Editing a nanobody against a DUF6984 family protein

The target is a DUF6984 family protein from Pseudomonadota.

Target sequence: MNKKEISFVSYLISLNPEKKYLINNISEINVEDSPDGGMGSLIFSSDKKDRKLGSDLSSFEFNDLDGVKVIVNLVLDNYGDLYELDIWKTDFSSLISFPDISTNF

Starting nanobody, numbered sequentially rather than by an antibody scheme: QLQLVESGGGLVQPGGSLRLSCEASGFTLSDSSVYWYRQAPGKQRELVAFINRLDRGFYADSVKGRFTISRDNAKNTVYLQMNSLRPEDTAIYYCVTWVFEGSGATDYWGKGTPVTVSS

The two are predicted to dock like this:
Amino acid sequence: MNKKEISFVSYLISLNPEKKYLINNISEINVEDSPDGGMGSLIFSSDKKDRKLGSDLSSFEFNDLDGVKVIVNLVLDNYGDLYELDIWKTDFSSLISFPDISTNF
Amino acid sequence: QLQLVESGGGLVQPGGSLRLSCEASGFTLSDSSVYWYRQAPGKQRELVAFINRLDRGFYADSVKGRFTISRDNAKNTVYLQMNSLRPEDTAIYYCVTWVFEGSGATDYWGKGTPVTVSS
């Protein structure tokens, strides 16, 4: 993850204080882009086997720099680890930028 | 062997309907995000709809209200119901998903199913 992604995902985790421990090694987690056409969805790698969908951790929405609404869900797997950052930009265009967390709250 | 196979394409008149199917073999779609892309001759491939892991469907503005994506876990299949078809919907339609293989994710693309909307 780049610095903006780390900052944004850390913020989304922090919205649920009981899961704050997930931030501890976040910079070490490998991610891959989802085949979403550049909307910014991330797939979190893990060495654990038989990973399945677990739970929805956080929801968030913001407007991208072009004014288009972006809806975000942070999802955990069945082990309680980060699974997917699911992003829907409402016109399906590429994400320009994640929001600056220090500015937007 | 891991594969996606699209079906249900064909020739249809404007205002008609088609249901595309995306069936997986060798892995389970029940926990997967599944994406429908289309590519018209001479144009870039574009995302038209996807269903996320939480079974929410999302749509490009050009198809919103006309296309519906759904999942049937018993058949390991994702559907794209296309209603009120227009000539500009003419394209080859592809389904795409990703699966974990080892510690990483691998994208899988179907071969495509052609859709022609013409009077």

All structures and binding outcomes here are computed predictions, not laboratory measurements.

1. V96I enlarges a binder CDR3 residue that rests on target Pro35. Predicted binding is unchanged, so the starting design remains the running best. Isoleucine meets the same proline, suggesting that an extra methyl group fits but adds little.

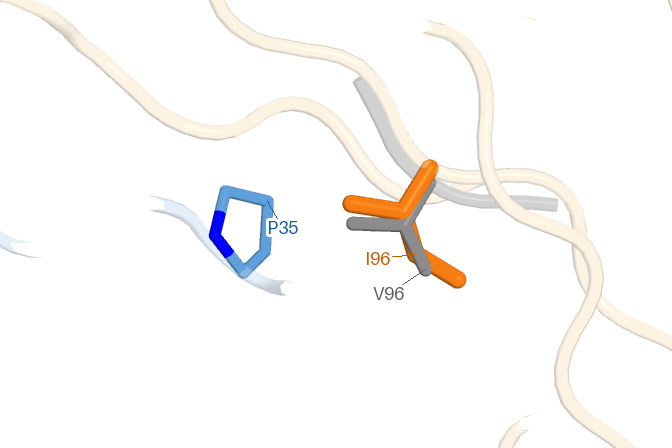
V96I beside target Pro35, with the old side chain gray, the new one orange and the target blue. These views use one predicted model apiece and draw its polar contacts as dashes; the text counts only contacts that most of the models share.

2. F58I changes a CDR2 phenylalanine lying against target Trp88 and Phe92. Predicted affinity decreases sharply. The variant cannot be placed reliably on the target; a branched side chain may be a poor substitute for a flat ring against these aromatics.

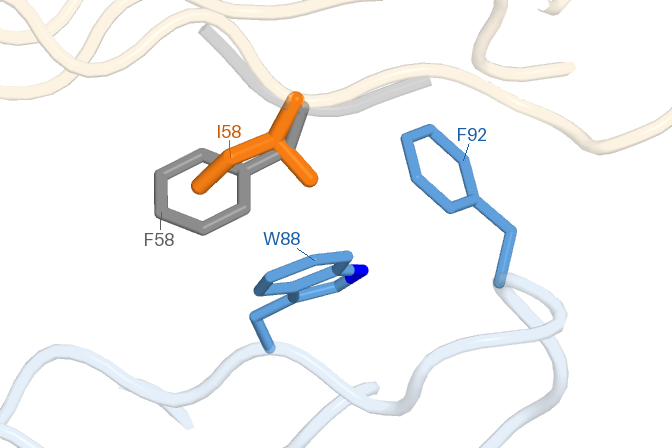
F58I with target Trp88 and Phe92.

3. D107Y replaces a CDR3 aspartate that touches target Pro35. The edit is predicted to be harmful. No dependable binding geometry emerges, so crowding by the larger tyrosine is only a possibility.

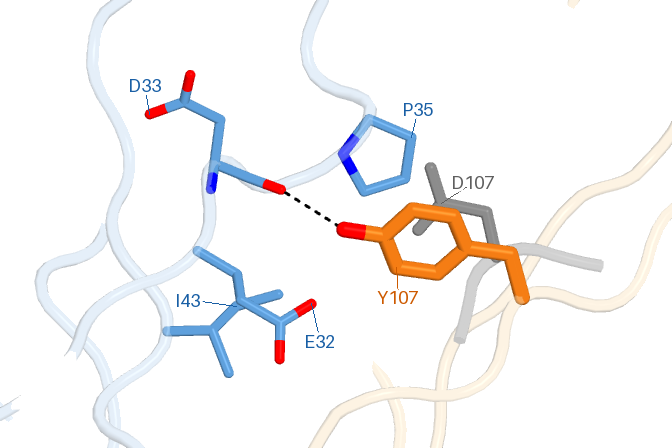
D107Y near target Glu32, Asp33, Pro35 and Ile43.

4. F50L+R53F alters CDR2. Binder Phe50 contacts target Met39, Trp88 and Phe92, while binder Arg53 touches target Leu53, hydrogen-bonds to Tyr83 and forms a salt bridge with Glu84. The pair comes out behind in the prediction. Its placement is uncertain, and either the lost ring or the lost polar contacts could be responsible.

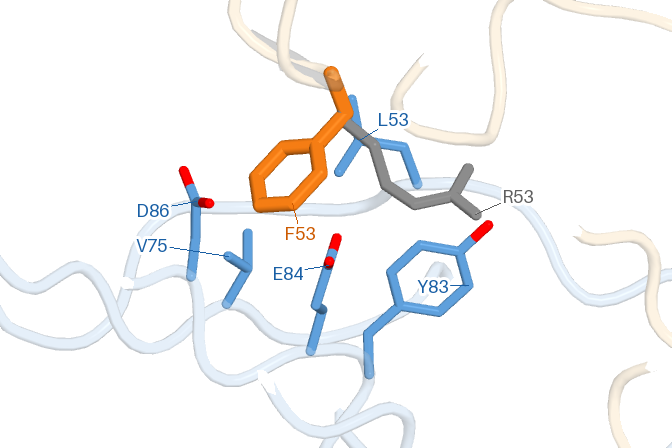
R53F among target Leu53, Tyr83, Glu84 and Asp86.

5. D31I+F100E edits CDR1 Asp31, which touches target Leu53, and CDR3 Phe100, which sits against target Ile43, Phe44, Arg51 and Tyr83. Predicted binding is reduced. The modelled complex is unreliable, but a charge in that largely nonpolar patch is a plausible cost.

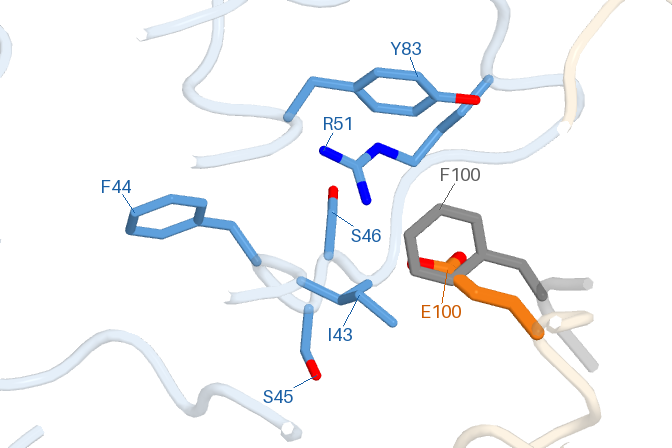
F100E overlaid on the earlier pose, with target Ile43, Phe44, Arg51 and Tyr83.

6. N52S+F100D changes the same phenylalanine along with binder Asn52, a hydrogen-bond partner of target Asp86. The variant is predicted to impair binding severely. Its contacts cannot be trusted. An acid at position 100 may again be costly, though the effect of Ser52 cannot be separated out.

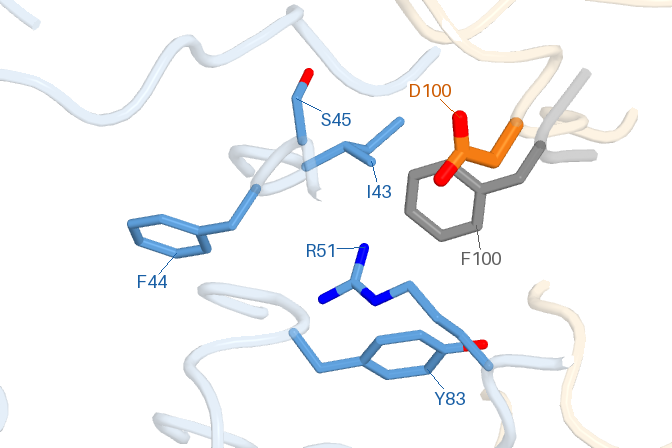
F100D overlaid on the earlier pose, with target Ile43, Phe44, Arg51 and Tyr83.

7. Y35Q replaces a CDR1 tyrosine that hydrogen-bonds to target Ser34 and lies against Pro35 and Asp36. Predicted affinity decreases greatly, and no convincing pose is found. Glutamine can still hydrogen-bond, but probably lacks the reach and flat surface this target loop favors.

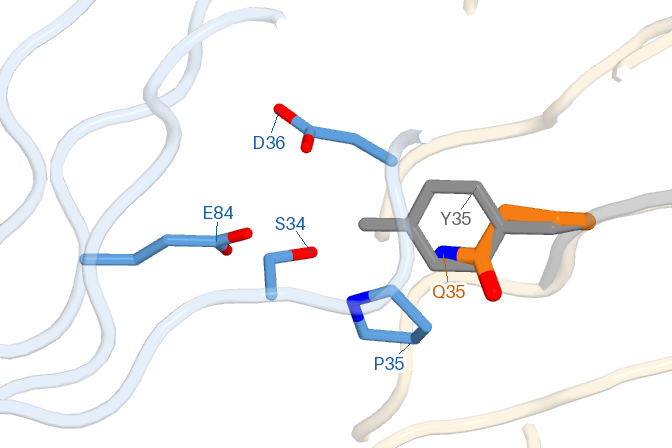
Y35Q overlaid on the earlier pose, with target Ser34, Pro35 and Asp36.

8. D31E lengthens the binder aspartate beside target Leu53. The edit is predicted to be harmless, but is not kept. Glutamate touches target Lys52 instead, apparently an even trade.

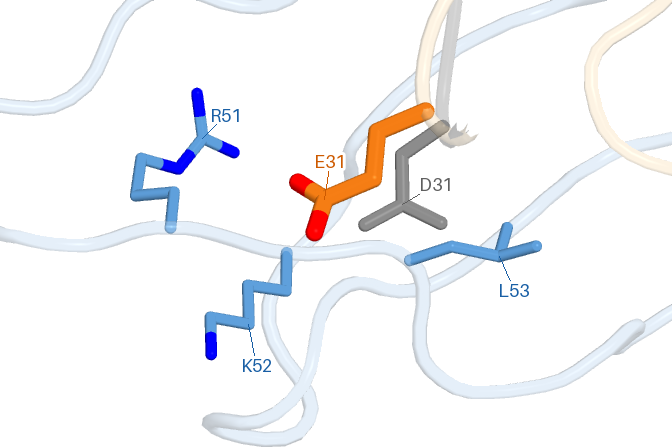
D31E near target Arg51, Lys52 and Leu53.

9. D31V makes that same neighbor of target Leu53 nonpolar. Predicted binding stays level, and the running best stands. Valine only grazes target Tyr83, which suggests that the starting design depends little on this side chain.

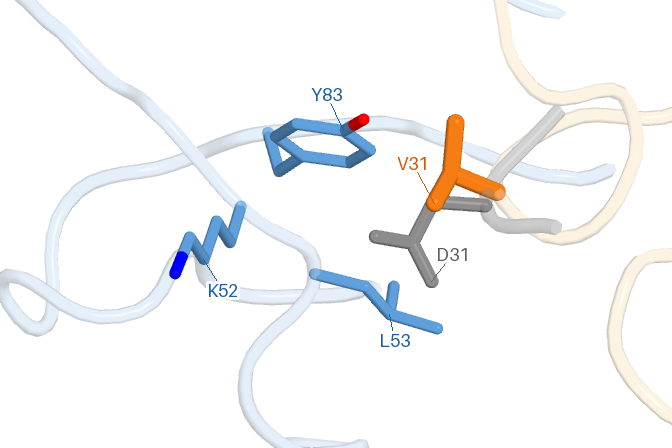
D31V near target Lys52, Leu53 and Tyr83.

10. F100H+A105L edits CDR3 at Phe100, in the patch around target Ile43 and Tyr83, and at Ala105, which touches target Ile43 and hydrogen-bonds through its backbone to Glu32. The variant comes out far behind in the prediction. With no clear pose, a more polar ring and a bulkier neighbor for Ile43 both remain possible causes.

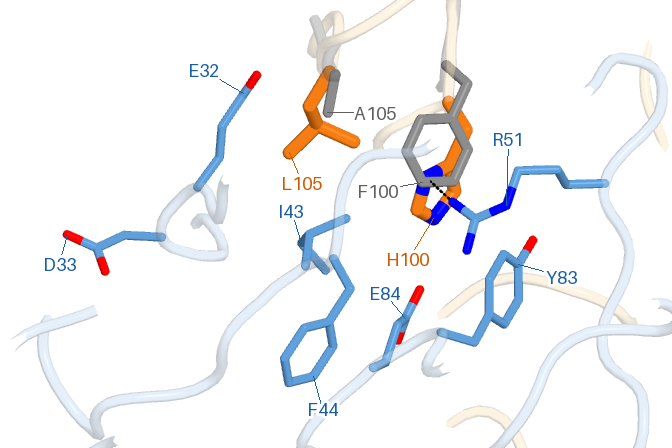
F100H+A105L with target Glu32, Ile43, Phe44 and Tyr83.

11. F58H puts histidine in place of the binder phenylalanine against target Trp88 and Phe92. Predicted affinity increases greatly, and this variant becomes the running best. His58 keeps both partners, while target Asn73 gains packing from binder Leu54 and a hydrogen bond from binder Arg56. Given the result with isoleucine, a flat ring seems to matter here, and a smaller, more polar one may let CDR2 settle more closely.

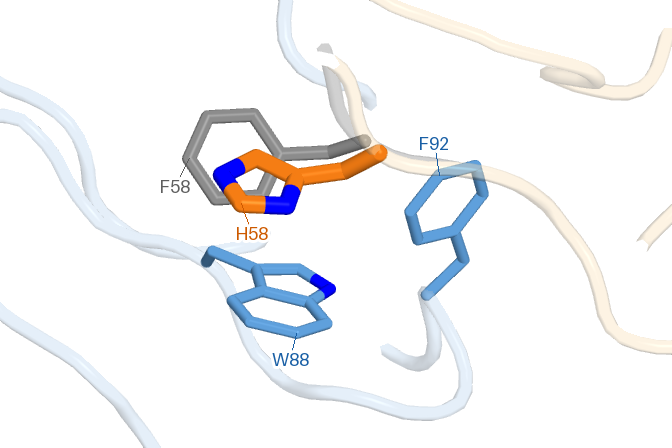
F58H with target Trp88 and Phe92.

12. R53S+G104S is made on the His58 design. Here binder Arg53 lies against target Tyr83 and forms a salt bridge with Glu84, while CDR3 Gly104 scarcely reaches target Glu32 and Ser45. Predicted binding is improved, and both edits join the running best. Ser53 touches target Leu53 and hydrogen-bonds to Glu84, and Ser104 hydrogen-bonds to target Ser45. Binder Ser33 also bonds to Glu84, and binder Asp31 gains contacts with target Lys52 and Tyr83. In exchange, binder Phe100 leaves target Arg51, and binder Ala105 loses its bond to Glu32. Removing the long arginine may let CDR1 approach, but neither edit can be credited alone.

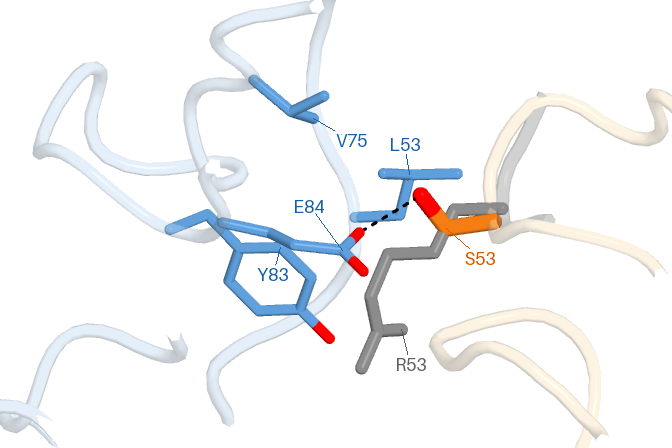
R53S among target Leu53, Val75, Tyr83 and Glu84.

13. S104N changes the binder serine that now hydrogen-bonds to target Ser45. Predicted binding is unchanged, so serine stays. Asparagine preserves the bond, suggesting that either small polar residue serves. Binder Ser103 adds hydrogen bonds to target Ser46 and Asp47 without evident benefit.

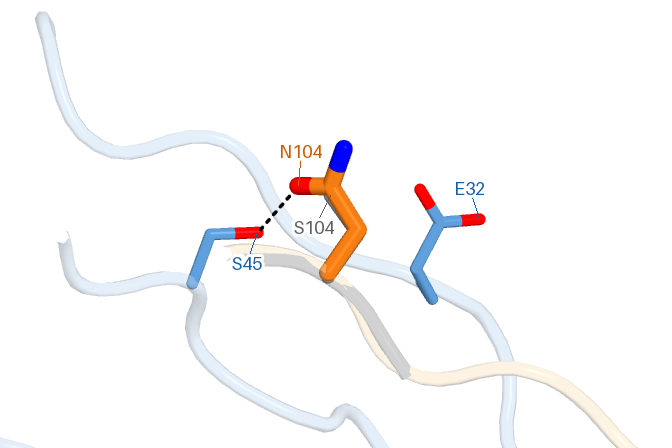
S104N with target Glu32 and Ser45.

14. D31T+G102I replaces binder Asp31, which touches target Lys52 and hydrogen-bonds with Tyr83 and the Leu53 backbone, and CDR3 Gly102, which brushes target Ser46. The pair is predicted to be very harmful. Thr31 keeps Lys52 and Tyr83 but loses Leu53, and Ile102 still hardly meets Ser46. Binder Ser104 loses its bond to Ser45, although binder Leu54 and Phe100 gain packing. Aspartate may matter more than it did at the start, or CDR3 may need glycine's flexibility.

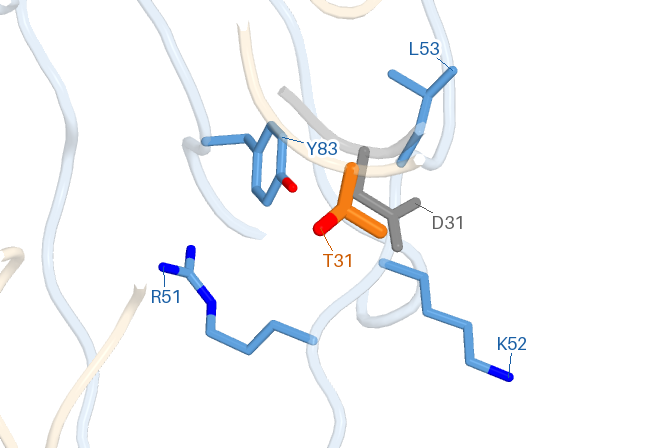
D31T near target Arg51, Lys52, Leu53 and Tyr83.

15. S53R+D107P restores arginine where binder Ser53 meets target Leu53 and Glu84, and puts proline where binder Asp107 touches target Pro35. Predicted affinity decreases. Arg53 now forms salt bridges with target Asp56 and Asp86, and Pro107 makes only faint contact with Pro35. Binder Ser33 and Asn52 lose their bonds to target Glu84 and Asp86, respectively. The new salt bridges may come at the expense of that network, though proline could also distort CDR3.

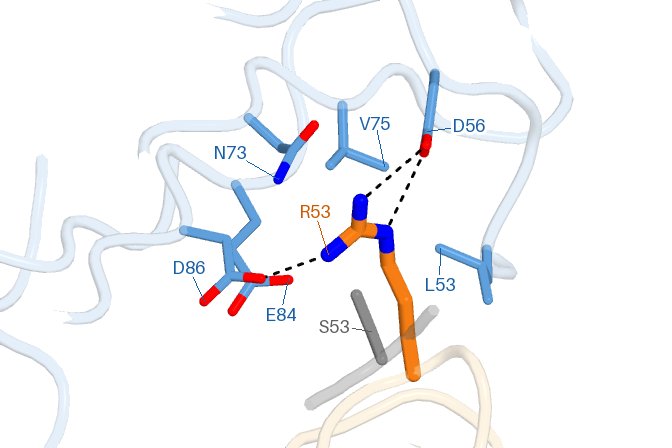
S53R among target Leu53, Asp56, Glu84 and Asp86.

16. D107T changes only the binder aspartate on target Pro35. It draws level in the prediction and is not carried forward. Threonine keeps the contact, so modest size probably matters more here than charge.

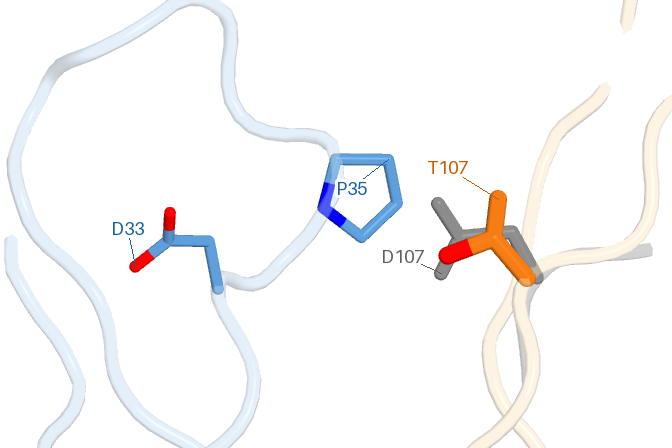
D107T with target Asp33 and Pro35.

17. Y35M swaps the binder tyrosine at target Ser34, Pro35 and Asp36 for a flexible, nonpolar side chain. Predicted binding is greatly reduced. Methionine finds no lasting contact, and binder Ser33 and Trp98 both lose touch with target Glu84. Together with the glutamine result, this suggests that the site favors a ring and a hydrogen-bonding group in one residue.

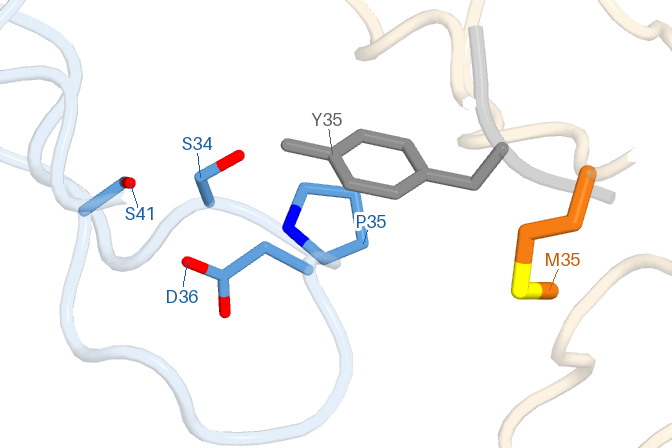
Y35M near target Ser34, Pro35, Asp36 and Ser41.

18. H58F+S103Y returns phenylalanine to the site on target Trp88 and Phe92, and enlarges CDR3 Ser103, whose backbone hydrogen-bonds to target Ser45 and Ser46. The combination is predicted to impair binding. Phe58 keeps both aromatic partners and Tyr103 lies along target Ser46, Asp47 and Lys49, but binder residues 103 and 104 no longer bond to Ser45. Undoing F58H probably contributes, while the tyrosine's own effect is unresolved.

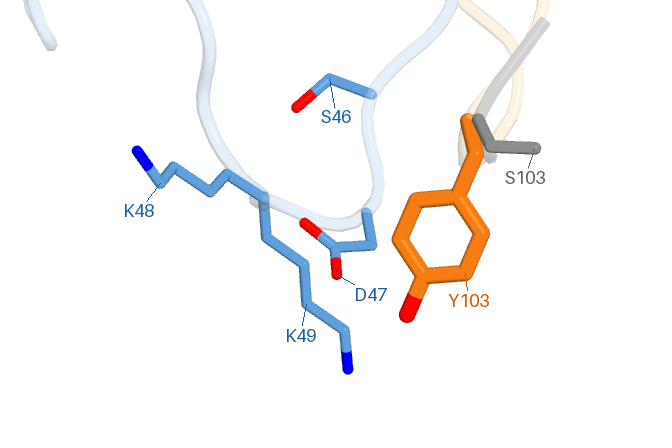
S103Y with target Ser46, Asp47, Lys48 and Lys49.

The best design overall is variant 12, carrying R53S+F58H+G104S. It comes out far ahead of the start in the prediction, with a confidently modelled interface.

Final sequence: QLQLVESGGGLVQPGGSLRLSCEASGFTLSDSSVYWYRQAPGKQRELVAFINSLDRGHYADSVKGRFTISRDNAKNTVYLQMNSLRPEDTAIYYCVTWVFEGSSATDYWGKGTPVTVSS

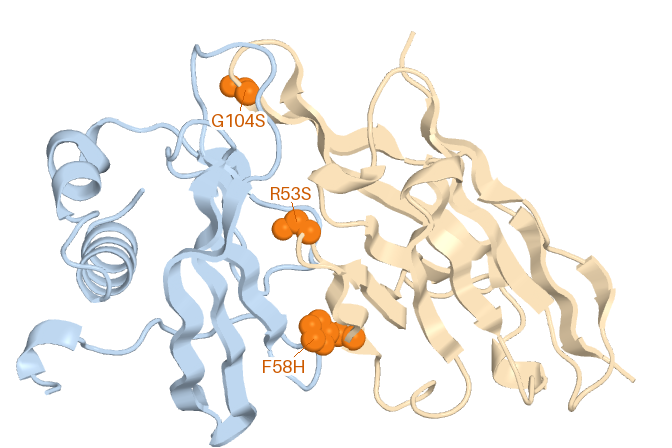
The final complex, with the target pale blue, the binder pale orange and the side chains changed by R53S+F58H+G104S as orange spheres.

The predictions favor a binder built around aromatic contacts. Binder Tyr35 holds the target loop around Pro35, supported by Tyr37 and Trp98. Binder Phe50 and His58 cover target Trp88 and Phe92, with histidine clearly preferred at 58, and binder Phe100 meets target Ile43 and Tyr83. Around these, the predictions favor short hydrogen-bonding side chains: Ser33 and Ser53 for target Glu84, Asn52 for target Asp86, and serine or asparagine at 104 for target Ser45.

Binder positions 96 and 107 tolerate modest changes, as does 31 in the starting design. The predictions argue against losing the ring at 35 or 58 and against tyrosine at 107. Less firmly, because the evidence comes from paired edits, they also disfavor acidic or polar replacements for Phe100 and added bulk at 102 or 105.